# Antibody Fv Contacts on an RnlA/LsoA DBD Domain-Containing Protein

## The covered surface

The surface covered by this binder is a patchwork of helix and loop, where acidic and basic side chains sit close to exposed aromatic and greasy ones. It belongs to the bacterial toxin RNase RnlA/LsoA DBD domain-containing protein, and the binder is an antibody Fv with a heavy chain (HC) and a light chain (LC). Structures and binding changes alike are computed here, not measured.

Target sequence: MELQKNADWYQYLDECQKELVVVSFSLLNKKEALADLKDYSFIVFSMAKAYEGFLKKVFFDLYLINKETYEGRRFRIGRALNPDIRDNQRDQDWLYDDVAHKFGKEIARQLWDTWLVCRNRVFHYFSDCTQFLSFDEAAERVKMMEEAMQLVTNQLKK

Starting binder, the first incumbent: VH: EVQLQQSGAELVKPGASVKLSCKASGYTFTDYFIHWVKQRPGRGLEWIGRIYAESGGAKYNEKFKSKATLTVDKPSSTAYMQLSSLTSEDSAVYYCARELTPGLNDATYWGQGTTLTVSS VL: QAVVTQESALTTSPGETVTLTCRSSTGAITTGNDANWVQEKPDHLFTGLIGGTSIRVPGVPARFSGSLIGNKAALTITGAQTEDEAIYFCALLDATRWVFGGGTKLTVL

Backbone model:
Amino acid sequence: MELQKNADWYQYLDECQKELVVVSFSLLNKKEALADLKDYSFIVFSMAKAYEGFLKKVFFDLYLINKETYEGRRFRIGRALNPDIRDNQRDQDWLYDDVAHKFGKEIARQLWDTWLVCRNRVFHYFSDCTQFLSFDEAAERVKMMEEAMQLVTNQLKK
Amino acid sequence: EVQLQQSGAELVKPGASVKLSCKASGYTFTDYFIHWVKQRPGRGLEWIGRIYAESGGAKYNEKFKSKATLTVDKPSSTAYMQLSSLTSEDSAVYYCARELTPGLNDATYWGQGTTLTVSS
Amino acid sequence: QAVVTQESALTTSPGETVTLTCRSSTGAITTGNDANWVQEKPDHLFTGLIGGTSIRVPGVPARFSGSLIGNKAALTITGAQTEDEAIYFCALLDATRWVFGGGTKLTVL
């Protein structure tokens, strides 16, 4: 898998986010050196941090969150984008409707599904031992996040 | 042609409630926010809140959270605003408005306004 | 929370170019603020002129244009006409909230 540094989604990232992306892609290029491991979810970690930072940056740049929220520690993607959160938890920082209005329902759903599959579930422990990722499954997660970020940056150019 | 047709003038007593309507036509109702705006004589415009017609989800100016309730009826393409516990401070012209294109957060298409008079 | 500031009044003459401005207390206005301009004429007649910073609403005369100038949003009327005498409001998005300016009274003499 090759990192396309000329892509709009990569160019949009800040320098710390770019560094995190490079880590995940560097690890993907070391398949033989990383052979014979039980779990490859560590490949996903850096990209998932970049994805979270990307979303927060997009929301700030689009004035969906203010500077205090952007710089603070309380904003959570898993709450803000969750379409199934309870009505009484849908406060000023709940943004699913705002994202769906801005980018369309399909992109809003994809951003949430990507976060759920690539960030939330990857970092979670399951007692039935289903938390292990193969190398190819880790590569798929990195690709999902890349595709989600590309879709968003395509809309930002409009 | 985009049109927002608002309900007629209301004369109500203090303490009552009223439900104002805004019927949309000429576009896909569920693609847009509907904003509600208050104007009193000699005063500027106050944003009350907005509702996403797709989900029925609303966000409010904190000043109006306990005063206004926004709803939509998708089959009739109609947005509603209920104002409760009316006082003389609620006497105003109320507007609904829609943004220019989907995804913009502006108010470029306005209804004709509904005059609400709260008088004993 | 953001405060949106506009000139309280401006005077121009028919045929002249006039620019109205809109400033945010939170910083420079960008295209992400979705700045819009609405015209109020007598009897509470509101007409949207510009949305998304610079997009003219269909049917609005070509003499109206929107732009960003420095840190501000701007509405420019190129070749003002007597019927342009009105109150002009700017509105901006701030953290999913919508904030109106106080309005600019334009007099055309």

Residues are numbered sequentially along each chain shown. In the starting model, HC Arg50 and HC Lys59 form salt bridges with target Asp98, and HC Glu54 forms one with target Lys105. HC Phe33 and HC Tyr52 pack on target His101. The light chain gathers around target Tyr63, mainly through its first and third loops.

## The third light-chain loop at target Tyr63

Trial 1 places alanine in place of LC Thr96. The threonine pairs backbone to backbone with target Tyr63, packs on target Leu64 and Asp98, and hydrogen-bonds to target Gln92. The alanine variant is predicted to be a stronger binder than the incumbent, and it is carried forward. Ala96 keeps the backbone pairing and the Leu64 packing but gives up the other contacts. The contacts alone do not explain the gain; a smaller side chain may simply fit better here.

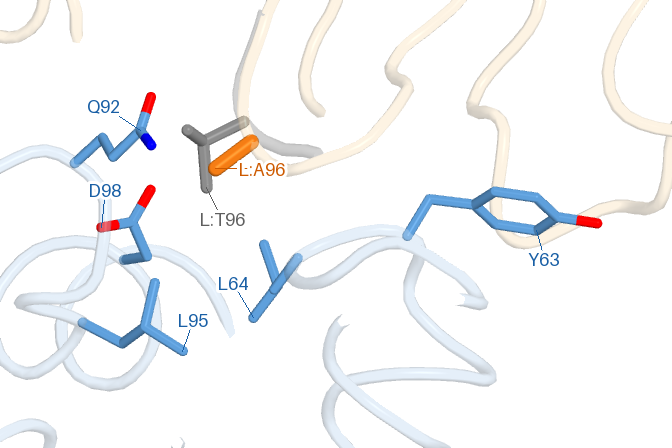
Alanine in place of LC Thr96 (new side chain orange, old gray), with target Tyr63, Leu64, Gln92, Leu95 and Asp98 in blue. Each close-up shows one of several predicted models, with close polar atoms joined by dashes; the text follows the consensus of the predictions, so the two can differ.

## Both chains across the interface

Trial 2 combines two mutations: aspartate in place of HC Gly57, which sits in the second heavy-chain loop and only grazes target Asp97, and serine in place of HC Gly103, whose backbone bonds to target His101 and Lys102. Together they are predicted to render the binder far less potent, and the incumbent stays. Asp57 forms a salt bridge with target Arg90 but also lies near target Asp87 and Asp97, so repulsion between like charges may contribute. Ser103 loses the backbone pairing with His101, and the salt bridge from LC Asp34 to target Lys102 disappears. The two effects cannot be separated.

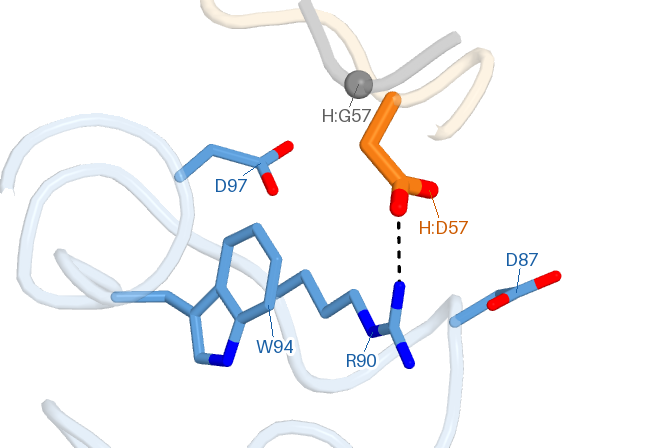
Aspartate in place of HC Gly57, with target Asp87, Arg90, Trp94 and Asp97.

Trial 3 places aspartate in place of HC Glu99, which hydrogen-bonds to and packs on target His101, and phenylalanine in place of LC Gly32, which makes only marginal contact with target Asp61, Leu62 and Tyr63. For this double variant, the predicted binding affinity improves, and both mutations are kept. Asp99 retains the hydrogen bond but not the packing. Phe32 now packs on target Leu62, Tyr63 and Leu156, a greasy, partly aromatic setting that probably suits its ring, though the pair is not tested apart here.

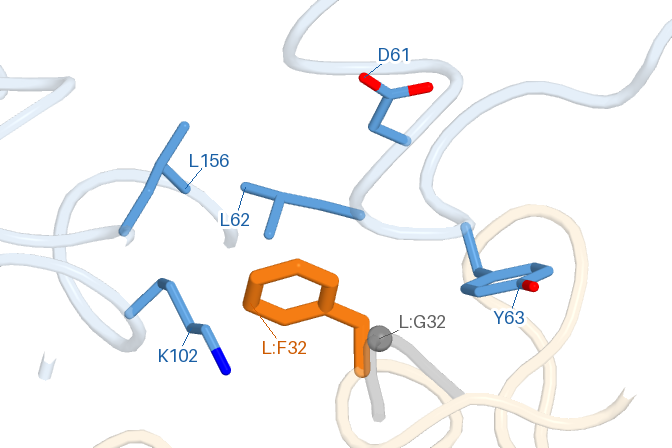
Phenylalanine in place of LC Gly32, with target Asp61, Leu62, Tyr63, Lys102 and Leu156.

Trial 4 makes four mutations: glutamine in place of HC Thr101, glutamine in place of LC Asn33, valine in place of LC Thr53, and leucine in place of LC Arg97. Thr101 and Thr53 have no steady target contact; Asn33 hydrogen-bonds to and packs on target Tyr63, while Arg97 packs on target Gln92. The binder bearing all four is predicted to outperform the incumbent, and replaces it. Gln33 keeps only the packing, and Leu97 contacts Gln92 marginally. Elsewhere, LC Thr30 gains a hydrogen bond to Tyr63 and LC Ala95 packs on target Ile65. The contacts do not show which mutation matters.

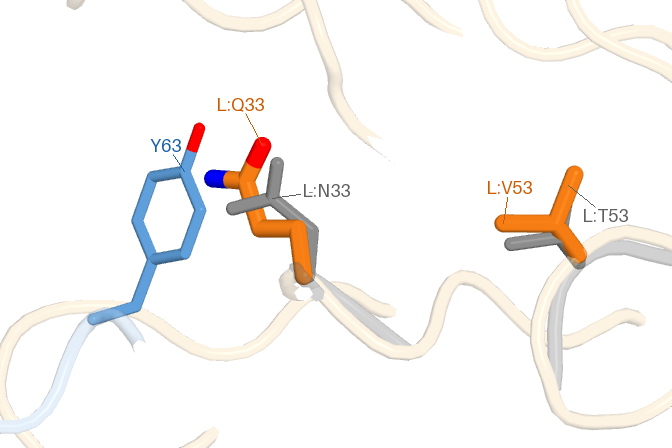
Glutamine in place of LC Asn33 and valine in place of LC Thr53, with target Tyr63.

Trial 5 also makes four: alanine in place of HC Gly103, tyrosine in place of HC Leu104, threonine in place of HC Asn105, and tyrosine in place of LC Thr30. Gly103 holds its two backbone contacts, Leu104 offers a backbone hydrogen bond to target His101, Asn105 lies just within reach of His101, and Thr30 hydrogen-bonds to and packs on target Tyr63. In this binder, the combination is predicted to reduce binding greatly, so the incumbent stays. Ala103 and Thr105 have no steady contact, Tyr104 packs on target Lys102, and Tyr30 keeps only its packing. Lost backbone bonding in the third heavy-chain loop is a plausible cause, but no single mutation can be blamed.

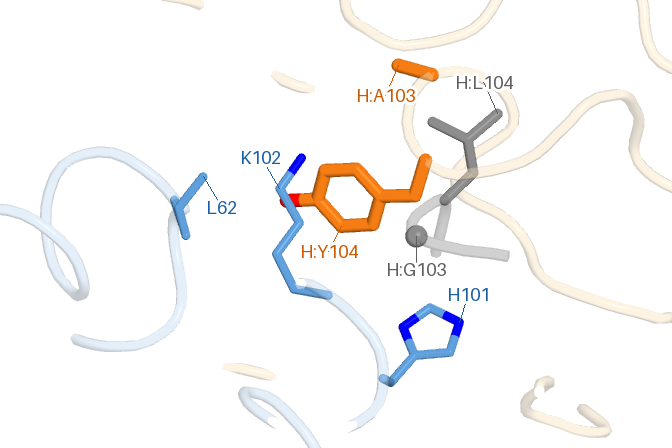
Tyrosine in place of HC Leu104 and alanine in place of HC Gly103, with target Leu62, His101 and Lys102.

## The third heavy-chain loop near target His101

Trial 6 pairs isoleucine in place of HC Leu104, which hydrogen-bonds to target His101 through its backbone, with serine in place of HC Asp106, which has no steady target contact. The double variant is predicted to be about the same as the incumbent in binding, and is not adopted. Ile104 contacts His101 only marginally, while HC Asp99 and HC Asn105 now pack on it. Those new contacts may offset the lost bond.

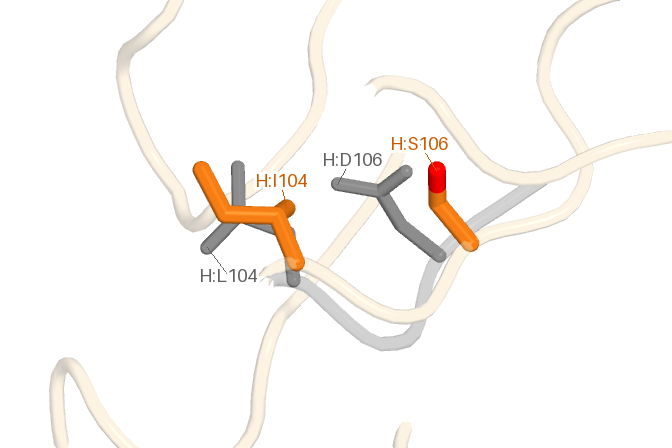
Isoleucine in place of HC Leu104 and serine in place of HC Asp106, with no target residue close enough to be drawn.

Trial 7 tests serine in place of HC Asp106 alone, again at a position without steady contact. The mutation is predicted to render the binder neither clearly more nor less potent, and the incumbent stays. Ser106 also makes no steady contact, though the backbone bond from HC Leu104 to target His101 is lost. Removing a charge that meets no target partner probably matters little.

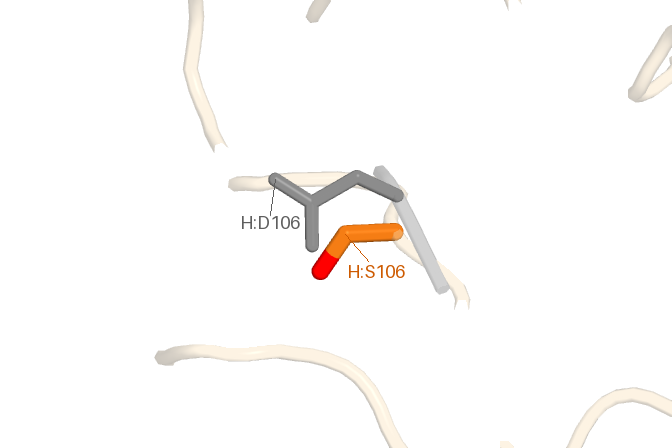
Serine in place of HC Asp106, with no target residue close enough to be drawn.

Trial 8 places glutamate in place of HC Asp99, which hydrogen-bonds to target His101, and arginine in place of LC Leu97, which lies at the margin of target Gln92. For this variant, the predicted affinity holds roughly steady, and the mutations are not carried forward. Glu99 adds packing on His101, and Arg97 both hydrogen-bonds to and packs on Gln92, while HC Leu104 loses its backbone bond. The extra polar contacts bring no visible net benefit.

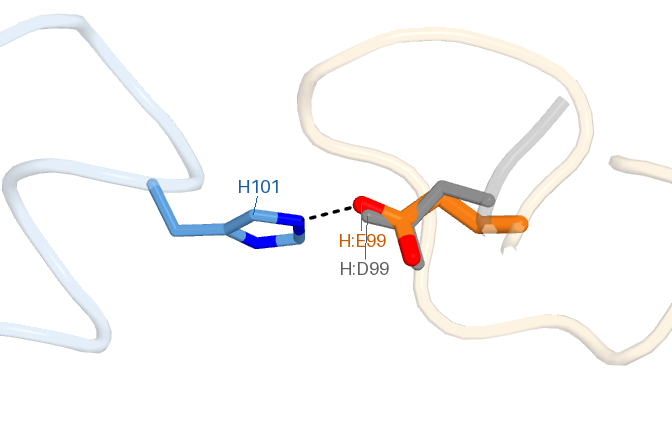
Glutamate in place of HC Asp99, with target His101.

Trial 9 isolates isoleucine in place of HC Leu104, whose contact is the backbone hydrogen bond to target His101. The binder bearing it is predicted to perform much like the incumbent, which remains. Ile104 only skims His101. Leucine and isoleucine are similar in size and greasiness, which may be why the exchange is tolerated.

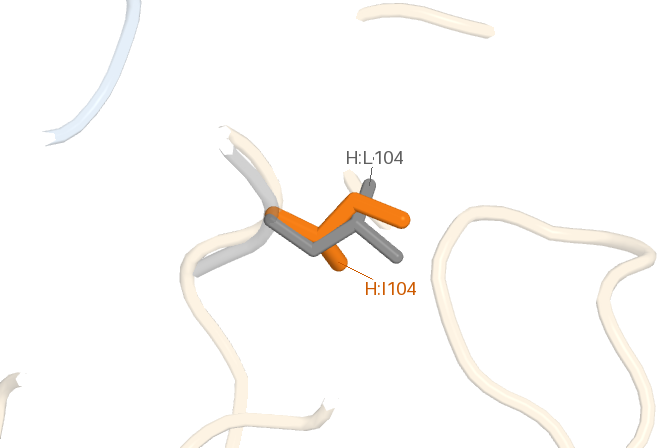
Isoleucine in place of HC Leu104, with no target residue close enough to be drawn.

## First-loop aromatics and the heavy-chain loop stem

Trial 10 places serine in place of LC Phe32, which packs on target Leu62, Tyr63 and Leu156. In this binder, the mutation is predicted to reduce binding, and phenylalanine stays. Ser32 still packs on Leu62 and Tyr63 but no longer on Leu156; hydrogen bonds from HC Leu104 to target His101 and from LC Thr30 to Tyr63 also vanish. A small polar side chain likely covers this greasy patch less well than an aromatic ring.

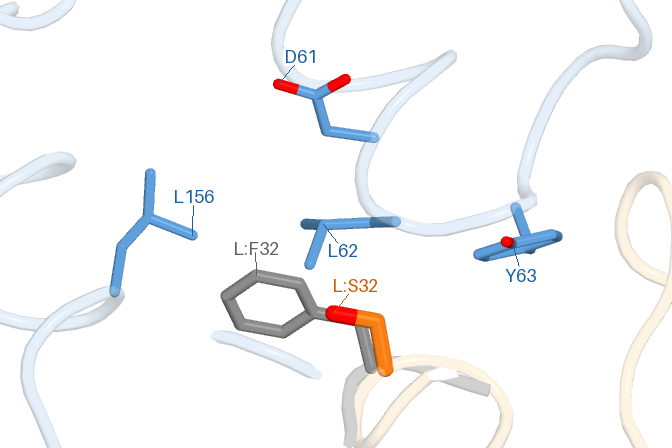
Serine in place of LC Phe32, with target Asp61, Leu62, Tyr63 and Leu156.

Trial 11 places valine in place of HC Ala107, near the end of the third heavy-chain loop and without steady target contact. The valine variant is predicted to be a stronger binder than the incumbent, and takes its place. Val107 still makes no steady contact. Elsewhere, HC Asn105 hydrogen-bonds to target His101 and LC Asp34 forms a salt bridge with target Lys102, while HC Leu104 loses its backbone bond. The bulkier side chain may act indirectly, by steadying the loop.

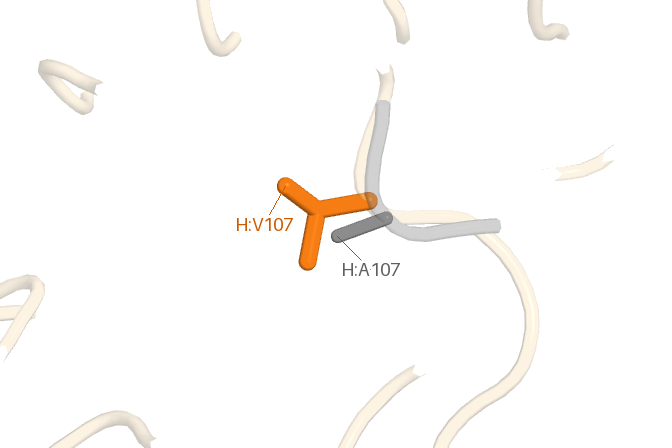
Valine in place of HC Ala107, with no target residue close enough to be drawn.

Trial 12 places tyrosine in place of HC Phe33, which packs on target His101. The mutation is predicted to render the binder neither clearly more nor less potent, and phenylalanine stays. Tyr33 packs on His101 just as Phe33 does. Both are aromatic, and the added hydroxyl gains no recorded partner.

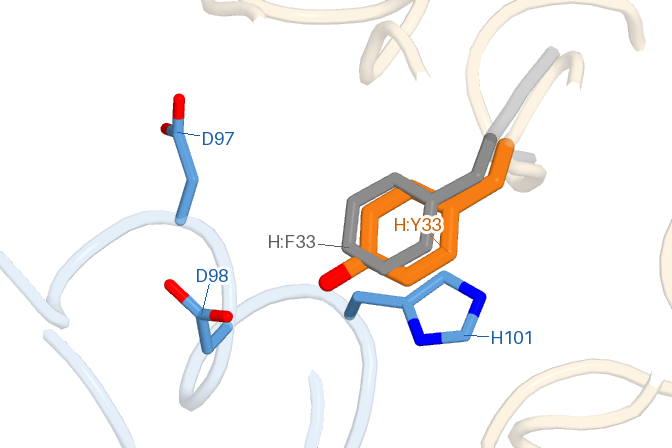
Tyrosine in place of HC Phe33, with target Asp97, Asp98 and His101.

## Polar and charged positions

Trial 13 places serine in place of HC Asp99, which hydrogen-bonds to target His101, and isoleucine in place of LC Leu97, which packs on target Gln92. For this variant, the predicted affinity stays about level, and the incumbent is retained. Both new side chains make only marginal contact; HC Gly103 loses its backbone pairing with His101, and LC Ala95 its packing on target Ile65. The contacts alone would suggest a loss, so they do not explain this result.

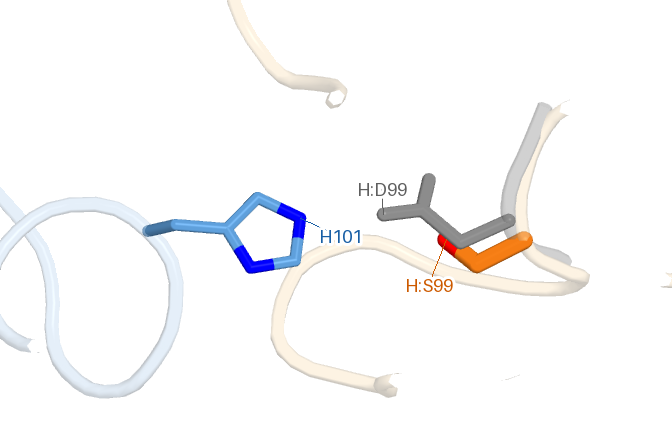
Serine in place of HC Asp99, with target His101.

Trial 14 places leucine in place of HC Lys59 and tyrosine in place of LC Gln33. The lysine side chain hydrogen-bonds to the backbone of target Gln92 and Trp94, packs on Gln92, and forms a salt bridge with target Asp98; Gln33 packs on target Tyr63. The double variant is predicted to underperform the incumbent, which stays. Leu59 keeps only the Gln92 packing, while Tyr33 still packs on Tyr63. Leucine cannot replace lysine's charge opposite Asp98, a likely contributor, though the tyrosine may share the blame.

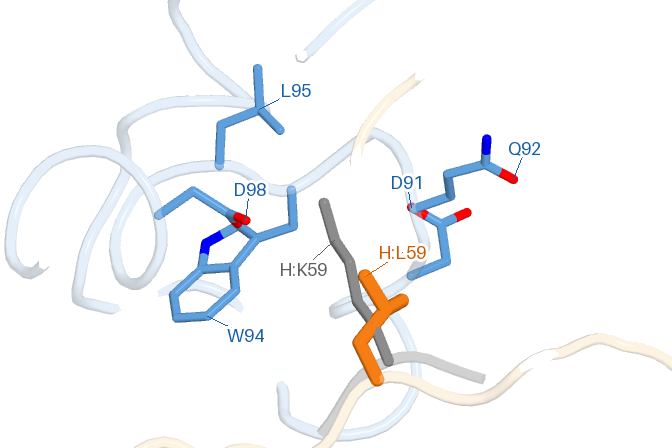
Leucine in place of HC Lys59, with target Asp91, Gln92, Trp94, Leu95 and Asp98.

Trial 15 places tyrosine in place of LC Asp94, which lies at the edge of target Tyr63. In this binder, the mutation is predicted to reduce binding, and aspartate stays. Tyr94 touches Tyr63 no more firmly, while LC Thr30 loses its packing there and LC Asp34 its salt bridge with target Lys102. The larger side chain may disturb its neighbors.

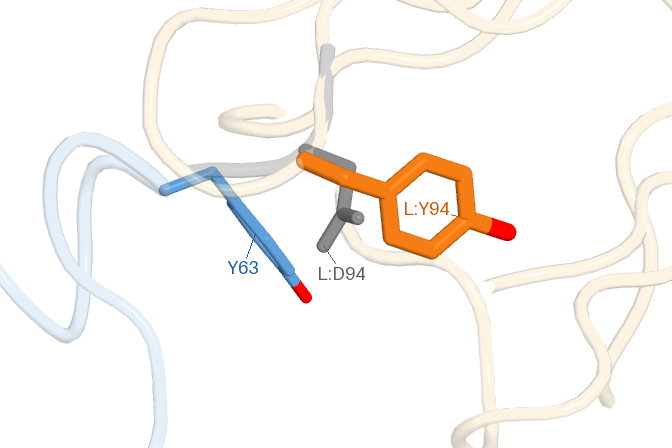
Tyrosine in place of LC Asp94, with target Tyr63.

Trial 16 combines arginine in place of HC Gly57, alanine in place of HC Gly103, glycine in place of LC Asp94, and threonine in place of LC Ala96. Gly57 and Asp94 make marginal contacts with target Asp97 and Tyr63; Gly103 bonds through its backbone to target His101 and Lys102, and Ala96 pairs with Tyr63 and packs on target Leu64. The variant is predicted to be a far weaker binder than the incumbent, and is set aside. Arg57 forms a salt bridge with target Asp87 but sits near target Arg90. Ala103 keeps only the Lys102 bond, Gly94 remains marginal, and Thr96 merely grazes target Gln92. LC Ala95 and LC Ala96 both lose their backbone pairing with Tyr63, a likely contributor among several.

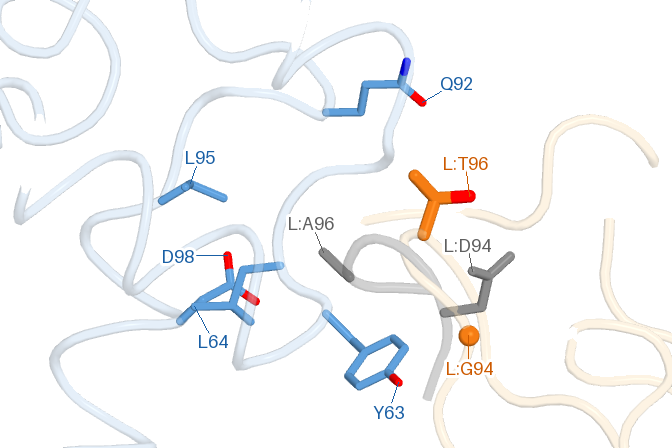
Threonine in place of LC Ala96 and glycine in place of LC Asp94, with target Tyr63, Leu64, Gln92, Leu95 and Asp98.

The overall best is therefore the trial 11 binder, predicted to bind far better than the start.

Final binder: VH: EVQLQQSGAELVKPGASVKLSCKASGYTFTDYFIHWVKQRPGRGLEWIGRIYAESGGAKYNEKFKSKATLTVDKPSSTAYMQLSSLTSEDSAVYYCARDLQPGLNDVTYWGQGTTLTVSS VL: QAVVTQESALTTSPGETVTLTCRSSTGAITTFQDANWVQEKPDHLFTGLIGGVSIRVPGVPARFSGSLIGNKAALTITGAQTEDEAIYFCALLDAALWVFGGGTKLTVL

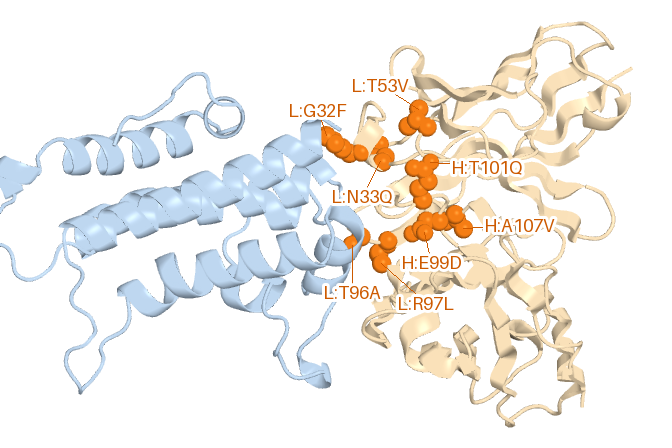
The whole final complex, with the target pale blue, the binder pale orange, and side chains that differ from the start as orange spheres.

## What this target wants from a binder

The predictions favor an aromatic side chain at LC 32, against target Leu62, Tyr63 and Leu156; serine there is worse when tested alone. Beside target Tyr63 and Leu64, they favor a small residue at LC 96: alanine improves on threonine, and threonine's return coincides with a large loss, though in mixed company. Aspartate at LC 94 is preferred to tyrosine, and glycine appears there only in a losing combination.

On the heavy chain, an aromatic residue at position 33 suits target His101, with phenylalanine and tyrosine about equal. A positive charge at position 59 fits target Asp98, although its replacement is tested only alongside another mutation. HC Arg50 and HC Glu54 also face opposite charges, on target Asp98 and Lys105, but neither is varied. Valine at HC 107 helps without touching the target, a reminder that support behind a loop can count.

Some positions are forgiving: HC 104 accepts isoleucine, HC 106 accepts serine, and changes at HC 99 and LC 97 leave predicted binding about level when made together. The predictions advise caution in replacing glycine at HC 57 or HC 103. Every such variant loses badly, but always in combination, so the share owed to each glycine remains open. Charged side chains at HC 57 meet both attraction and repulsion from the target, and a new salt bridge there is no guarantee of a gain.